# Side-chain replacements in a minibinder against RimP

The binder covered an exposed strand, the neighbouring helix face and the flanking loops of ribosome maturation factor RimP from a Bacteroidales bacterium.

Target sequence: MKEKLLKIASEAPLKKKFEIIEITESKGNGYTIYIESLEGILIDDCAAMSKYIFEQLPEDTNIELTVSSAGIDKPLRAPIQFQKNIGRKIEVKTTDGKKHIGTLTNYNKESLTLQIEGKNKTTKELVLEQNIIKQVKVKLF

Starting minibinder, 94 residues: GELVIDLEDLRDWPHIVTLRRDADGVLHSFEMVDPEGRRSEVRELRIDLSSDVFSGEAIASAPDSGERRRARVTLDLDESTLILEWLDDAPVSQ

The two are predicted to dock like this:
Amino acid sequence: MKEKLLKIASEAPLKKKFEIIEITESKGNGYTIYIESLEGILIDDCAAMSKYIFEQLPEDTNIELTVSSAGIDKPLRAPIQFQKNIGRKIEVKTTDGKKHIGTLTNYNKESLTLQIEGKNKTTKELVLEQNIIKQVKVKLF
Amino acid sequence: GELVIDLEDLRDWPHIVTLRRDADGVLHSFEMVDPEGRRSEVRELRIDLSSDVFSGEAIASAPDSGERRRARVTLDLDESTLILEWLDDAPVSQ
Repeated sequence: MKEKLLKIASEAPLKKKFEIIEITESKGNGYTIYIESLEGILIDDCAAMSKYIFEQLPEDTNIELTVSSAGIDKPLRAPIQFQKNIGRKIEVKTTDGKKHIGTLTNYNKESLTLQIEGKNKTTKELVLEQNIIKQVKVKLF
Repeated sequence: GELVIDLEDLRDWPHIVTLRRDADGVLHSFEMVDPEGRRSEVRELRIDLSSDVFSGEAIASAPDSGERRRARVTLDLDESTLILEWLDDAPVSQ
């Protein structure tokens, strides 16, 4: 079912360019599809995606389908989510248990770059290699 | 009373849409959070999959109180608008 849902969702005729971040499965034949777009995901995008998927499935298909934006309050996982948040304050948790807070200025598959406020209103760059990064979140407050 | 939401104002916040079928057709539920962190919800709206406007009567929660009330719901997929018209004189029966 997951592979079928992935194929169908990837073909959805949304009004904006989007990416599928993840598909999860839950009890009772429940499936959740997380989507993201550089243009932002709205409730009507999620509704249009779920409508399209249900139209493509047989009417006797017994699933509960959830389509969700990857909300700003969730960990960043896919490259598009990092791209979307360049210029925002983020928190990076590294594998050694340390936390780094700064403005995300660059991201690639090798590393990410934070601009950190130093003493006396100075700024510095910290480059963190992907292999030492455990979690990244937008710092909301 | 009436609540009109321009969905573009909420683009950076979580949006969750759930569809399921029962014996009588397709049910649509959704949840969203506004810029102040207040949650709005619509539960089990009967929809027509052939339409780009999801409309009907459903149980919804007000963003200011979270109290569930009956509403006439209109979600226009092309105009990116959500309208909740509260049915203030109708008790919650669902």

The binder's second strand paired with the target's exposed strand, with backbone hydrogen bonds joining binder H15, V17 and L19 to target S69, V67 and L65. Alongside, binder side chains covered target L42 and the helix bearing I43, D44, A47, K51 and F54. All structures and binding outcomes described here were computed predictions, and none was measured experimentally. Each mutant was made by replacing binder residues in the best design so far.

## S50G

Binder S50, in a loop, only grazed target K51. With glycine there, computed binding went up, and the replacement was kept. G50 made the same marginal contact, while several others disappeared, including the salt bridge from binder D52 to target K51. The contacts did not explain the gain, although glycine may have eased the loop's conformation.

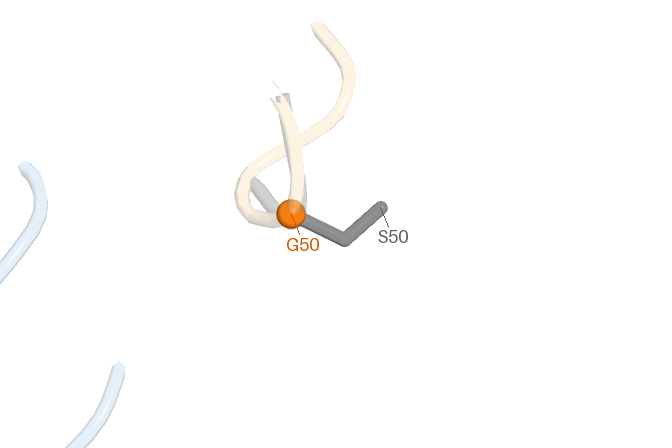
S50G, with the old side chain gray and the new residue orange; target residues, blue in close-ups, were too distant to be drawn here. These views use one predicted model apiece and draw its polar contacts as dashes; only those that persist from model to model count as bonds in the text.

## R20M/V26I

Binder R20, on the second strand, lay against target E64, and binder V26, on the third, against target F54. The mutant came out far behind in the prediction and was discarded. It could not be placed reliably on the target. Losing a positive charge beside target E64 may have mattered, but this mutant did not separate the replacements.

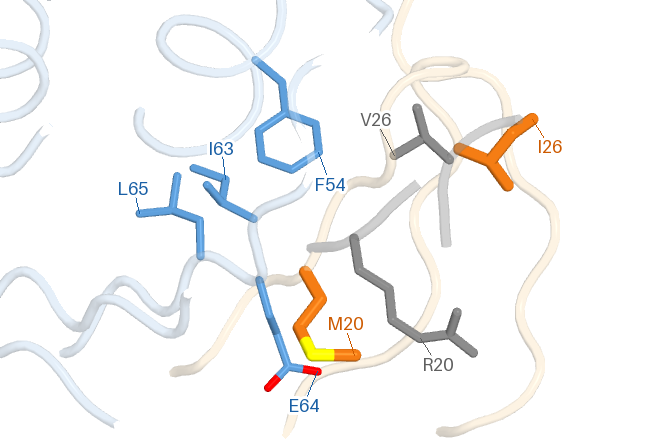
R20M/V26I laid onto the earlier design's pose, with target F54, I63, E64 and L65.

## T18D/R20K

On the second strand, binder T18 hydrogen-bonded to target T66 and, like binder R20, touched target E64. Computed binding went down sharply, and neither replacement was kept. No dependable bound arrangement emerged. Since lysine preserved the charge, suspicion fell on aspartate, a poor strand former that could also repel target E64, though it was not tested alone.

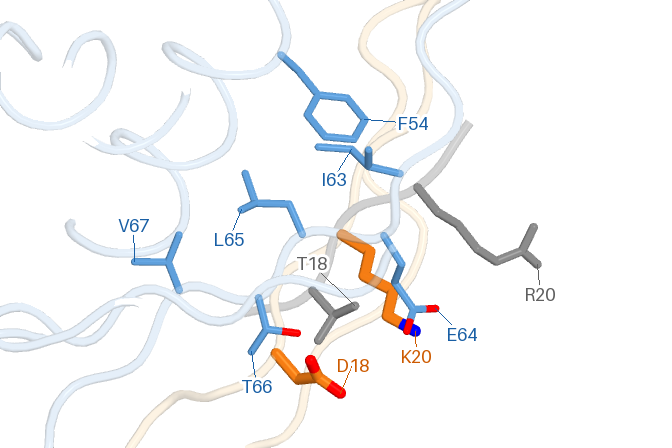
T18D/R20K superimposed on the earlier design's pose, with target residues including E64 and T66.

## P14E/A23E/L45M

Binder P14 began the second strand and rested on target G71, whereas binder loop residues A23 and L45 had no lasting target contact. This mutant was superior by the score and became the best design so far. E14 still met target G71, despite the nearby like charge of target D73, and E23 and M45 stayed out of the interface. Binder L7 and L49 gained contacts with target D44 and E55, respectively, while binder W13 left target I72. Removing proline may have relaxed the strand, but the credit could not be assigned.

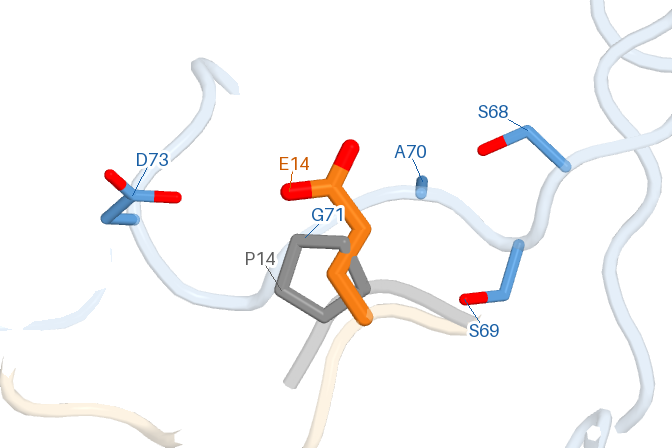
P14E beside target S68, S69, A70, G71 and D73.

## V17N/R20D

Binder V17 sat among target I43, C46 and A47, and binder R20 adjoined target E64. Computed binding stayed about level, so the pair was not adopted. N17 kept the backbone pairing and traded contact with target I43 for a hydrogen bond to target S50, which may have compensated. D20 still touched target E64 despite their like charges, so a positive residue was not essential in this setting.

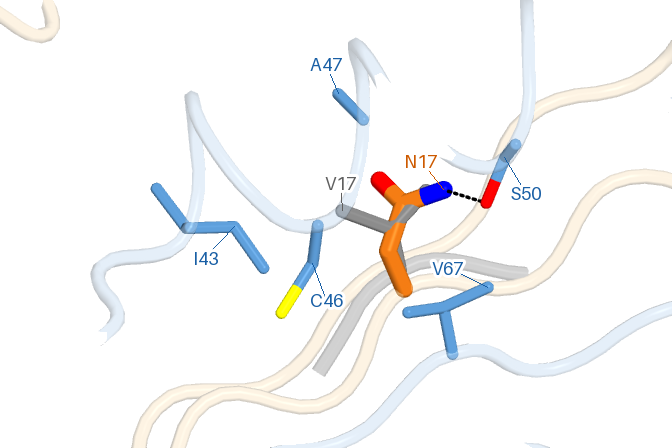
V17N among target I43, C46, A47, S50 and V67.

## V26I

Binder V26, which touched target F54, was now replaced alone. The prediction hardly moved, and valine stayed. I26 met the same ring, apparently with room for its extra methyl group. This pointed to R20M as the liability in R20M/V26I, although the background had since changed and the tolerance of D20 argued against charge loss alone.

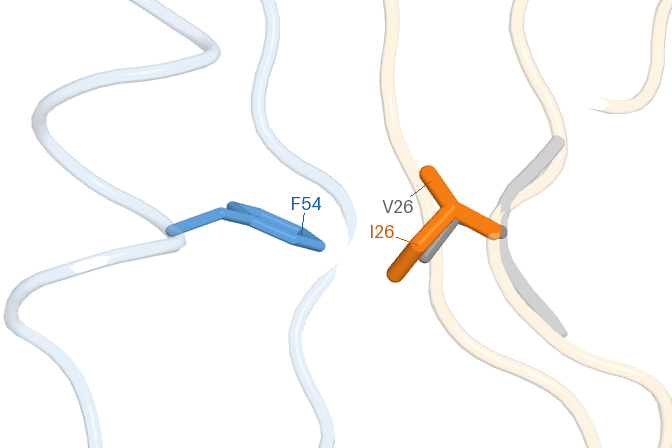
V26I next to target F54.

## L10I/H15L/L49Q

Binder L10 brushed target L42, and binder H15 lay on target L42 and I43, hydrogen-bonding to the latter's backbone. From a loop, binder L49 covered target K51, F54 and E55. The mutant proved far inferior by the score and was dropped. Neither I10 nor Q49 held a steady contact, while L15 kept the strand pairing but lost the bond to target I43. Losing that bond, the nonpolar cover on the helix, or both could account for the decline.

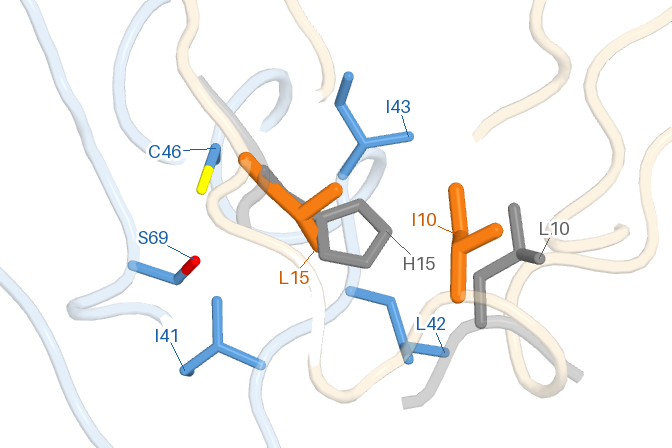
H15L and L10I with target I41, L42, I43, C46 and S69.

## L75Y/L77K

Binder L75, on the sixth strand, contacted target I43 and D44, and binder L77, in the following loop, contacted target A47 and K51. Computed binding went down, so both leucines were retained. Y75 hydrogen-bonded to target D44 but left I43, and K77 merely skimmed that aspartate. Binder L49 also slipped off target F54 and E55. The new polar contact probably did not repay the lost nonpolar packing.

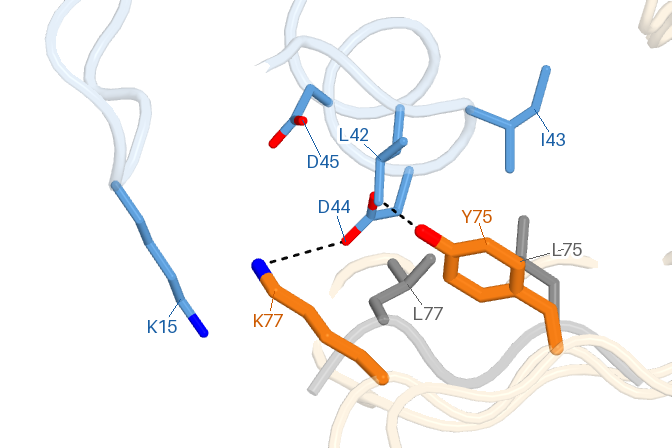
L75Y/L77K, with the old binder laid onto the new pose, near target K15, L42, I43, D44 and D45.

## M32F/D76K

Binder M32, on the third strand, lightly touched target I43, as binder D76, on the sixth, did target D44. The mutant came out about even and was not carried forward. F32 settled more fully against target I43, and K76 remained marginal, perhaps too loosely associated with target D44 for the charge reversal to matter.

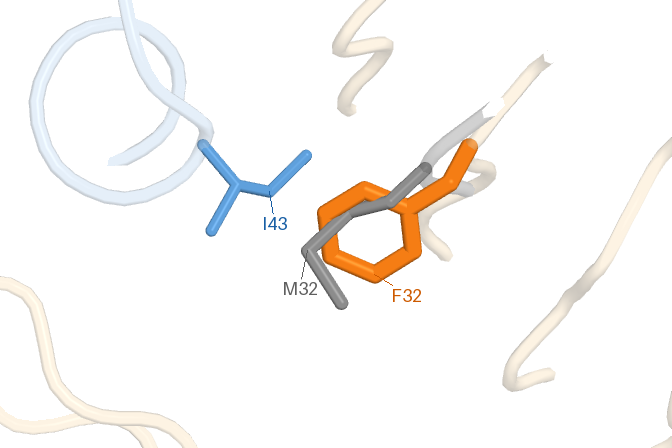
M32F beside target I43.

## E8A/L19V/G50A

Binder E8 lay on target L42, binder L19 on target S50 and F54, and binder G50 just reached target K51 and E55. The score was essentially unchanged, and the replacements were set aside. A8 barely met target L42, and A50 had no steady partner. V19 lost target S50 but kept target F54 and the backbone bond to target L65, which may have been sufficient.

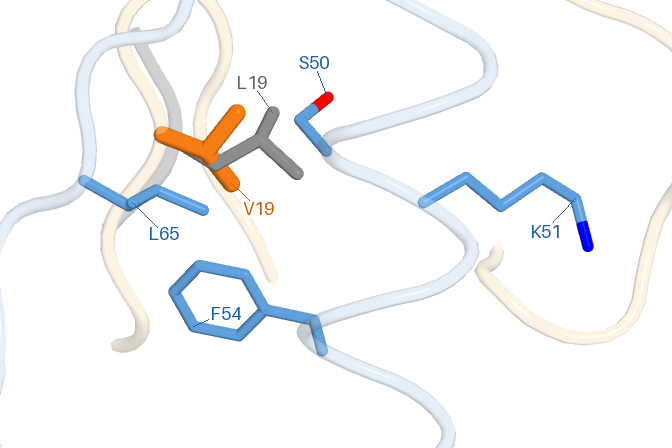
L19V with target S50, K51, F54 and L65.

## L10Y/W13E

In the loop before the second strand, binder L10 and W13 made only glancing contact with target L42 and S69, respectively. The mutant fell far behind in the prediction and was rejected. Its position on the target was uncertain. Such slight original contacts did not explain the loss; these large residues may instead have helped shape the binder's loop.

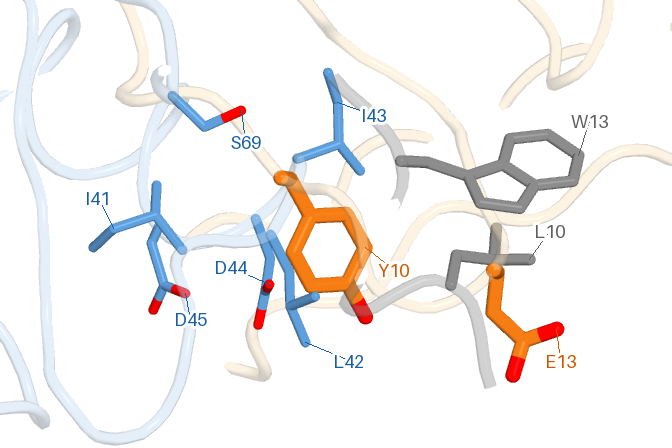
L10Y/W13E laid onto the earlier design's pose, with target I41 to D45 and S69.

## E14P/S55E

Binder E14 rested on target G71 near D73, while binder S55, on the fifth strand, had no steady target contact. This mutant was inferior by the score and was not kept. The restored proline still touched target G71, and the like-charge pairing was gone. The result fitted the idea that proline suited this strand poorly, although S55E could also have been responsible.

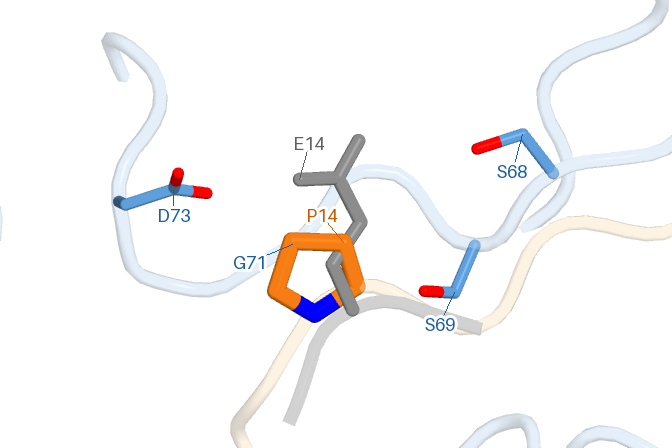
E14P beside target S68, S69, G71 and D73.

## L7M

Binder L7 reached from a loop across target L42, I43 and D44. Methionine left computed binding about the same and was not adopted. M7 retained only target D44, and binder E8 lost its contact with target L42, suggesting that this edge of the interface tolerated looser packing.

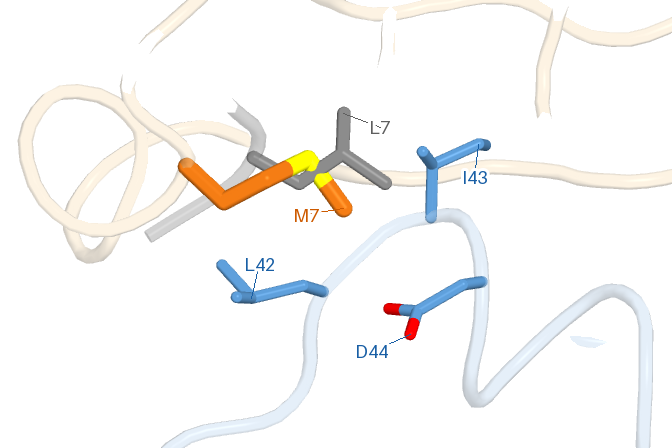
L7M with target L42, I43 and D44.

## L7K/R21Y/L49E

Binder L7 covered target L42 to D44, binder R21 met target F54 and E59, and binder L49 spanned target K51, F54 and E55. Computed binding went down steeply, and the mutant was discarded. No trustworthy complex was predicted. Charges in place of two leucines plausibly disrupted packing along the helix, with E49 possibly repelling target E55, but tyrosine may also have contributed.

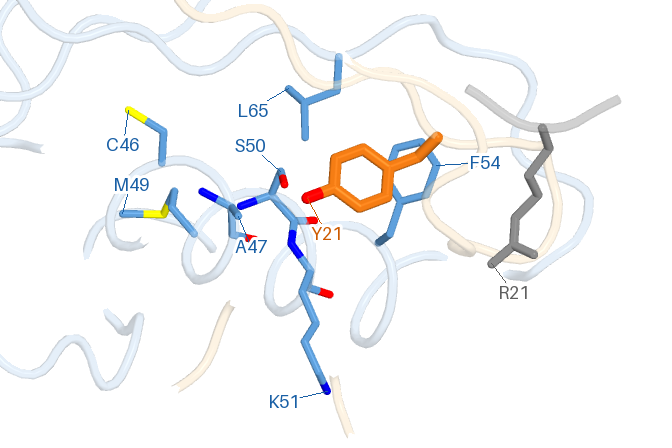
R21Y superimposed on the earlier design's pose, with target residues including S50, K51, F54 and L65.

## E8N/D52S

Binder loop residue E8 leaned on target L42, and binder D52, in another loop, grazed target K51. The mutant finished roughly level in the prediction and was left aside. N8 only brushed target L42, S52 had no stable contact, and binder L77 left target A47 and K51. Neither acidic side chain therefore appeared essential.

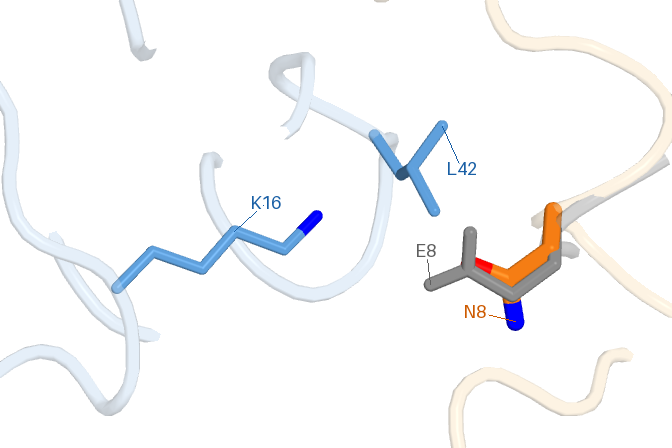
E8N near target K16 and L42.

## W13T/V17M/R21L

Binder W13 skimmed target S69, binder V17 nestled among target I43, C46 and A47, and binder R21 touched target F54 and E59. By the score the mutant was greatly inferior, and it was dropped. Its placement was too uncertain to assign contacts. Methionine may have been too long for a site that accepted valine and asparagine, although positions 13 and 21 had also been altered in earlier large losses.

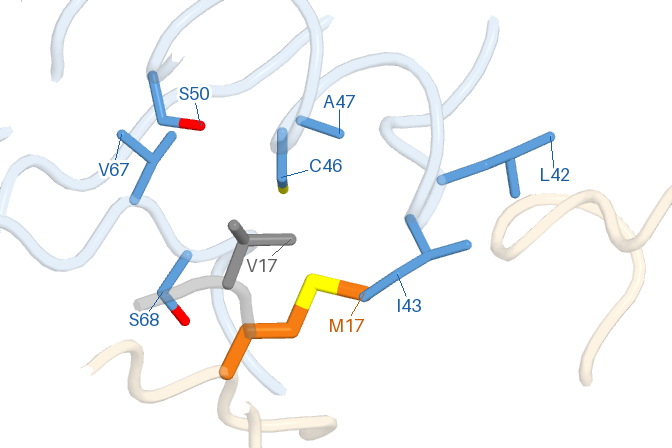
V17M laid onto the earlier design's pose, with target residues including I43, C46, A47 and V67.

## H28F/S55T

Neither binder H28, on the third strand, nor binder S55, on the fifth, touched the target steadily. The mutant came out ahead in the prediction and became the best design so far. F28 just reached target A47, and T55 remained out of contact. Binder E36 gained target F141, while binder L77 lost target K51. Both new residues favor strands and may have firmed the binder's sheet, but their contributions were not separated.

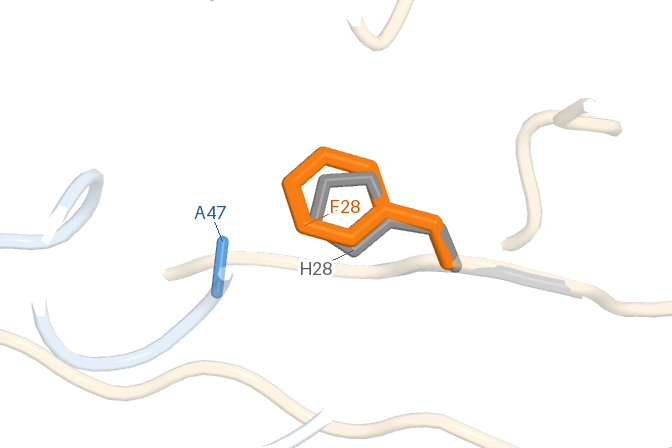
H28F near target A47.

## E79D

Binder E79, in a loop, lay at the fringe of target K15 and D44. Shortening it made no appreciable difference to computed binding, and glutamate was retained. D79 had the same charge and the same faint contacts, which probably explained the indifference.

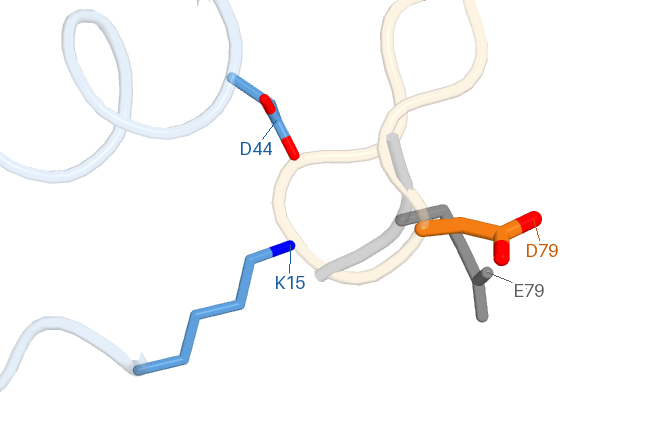
E79D with target K15 and D44.

## The resulting design and the target's preferences

The best design overall carried P14E/A23E/H28F/L45M/S50G/S55T and was far superior to the starting design by the score, with a confidently predicted interface.

Final sequence: GELVIDLEDLRDWEHIVTLRRDEDGVLFSFEMVDPEGRRSEVREMRIDLGSDVFTGEAIASAPDSGERRRARVTLDLDESTLILEWLDDAPVSQ

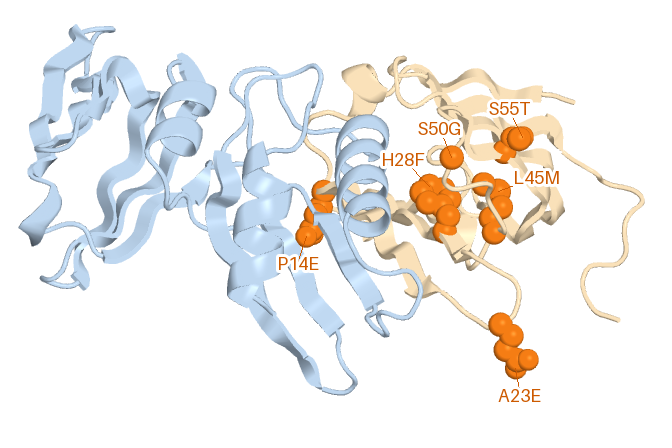
The final complex, with the target pale blue, the binder pale orange and side chains that differ from the start as orange spheres.

The predictions favored a binder strand paired with target L65, V67 and S69 through binder positions 19, 17 and 15. Histidine at 15 added a hydrogen bond to target I43, a compact residue suited 17, threonine at 18 bonded to target T66, and leucine or valine served at 19. They also favored nonpolar cover along the helix: binder L7, F30, M32 and L75 around target I43, binder F54 and L77 at target A47, and binder L19, V26 and L49, joined by R21, around target F54. The gains came from replacements around this core, including glycine in the loop at binder position 50 and the combinations containing E14 and F28.

The predictions disfavored mutants with polar or charged residues at binder position 49 or at 75 and 77, aspartate at 18, methionine at 17 or 20, proline at 14, or the loss of binder W13 or R21. Each of these was tested alongside other replacements, so the cautions applied most firmly to those combinations.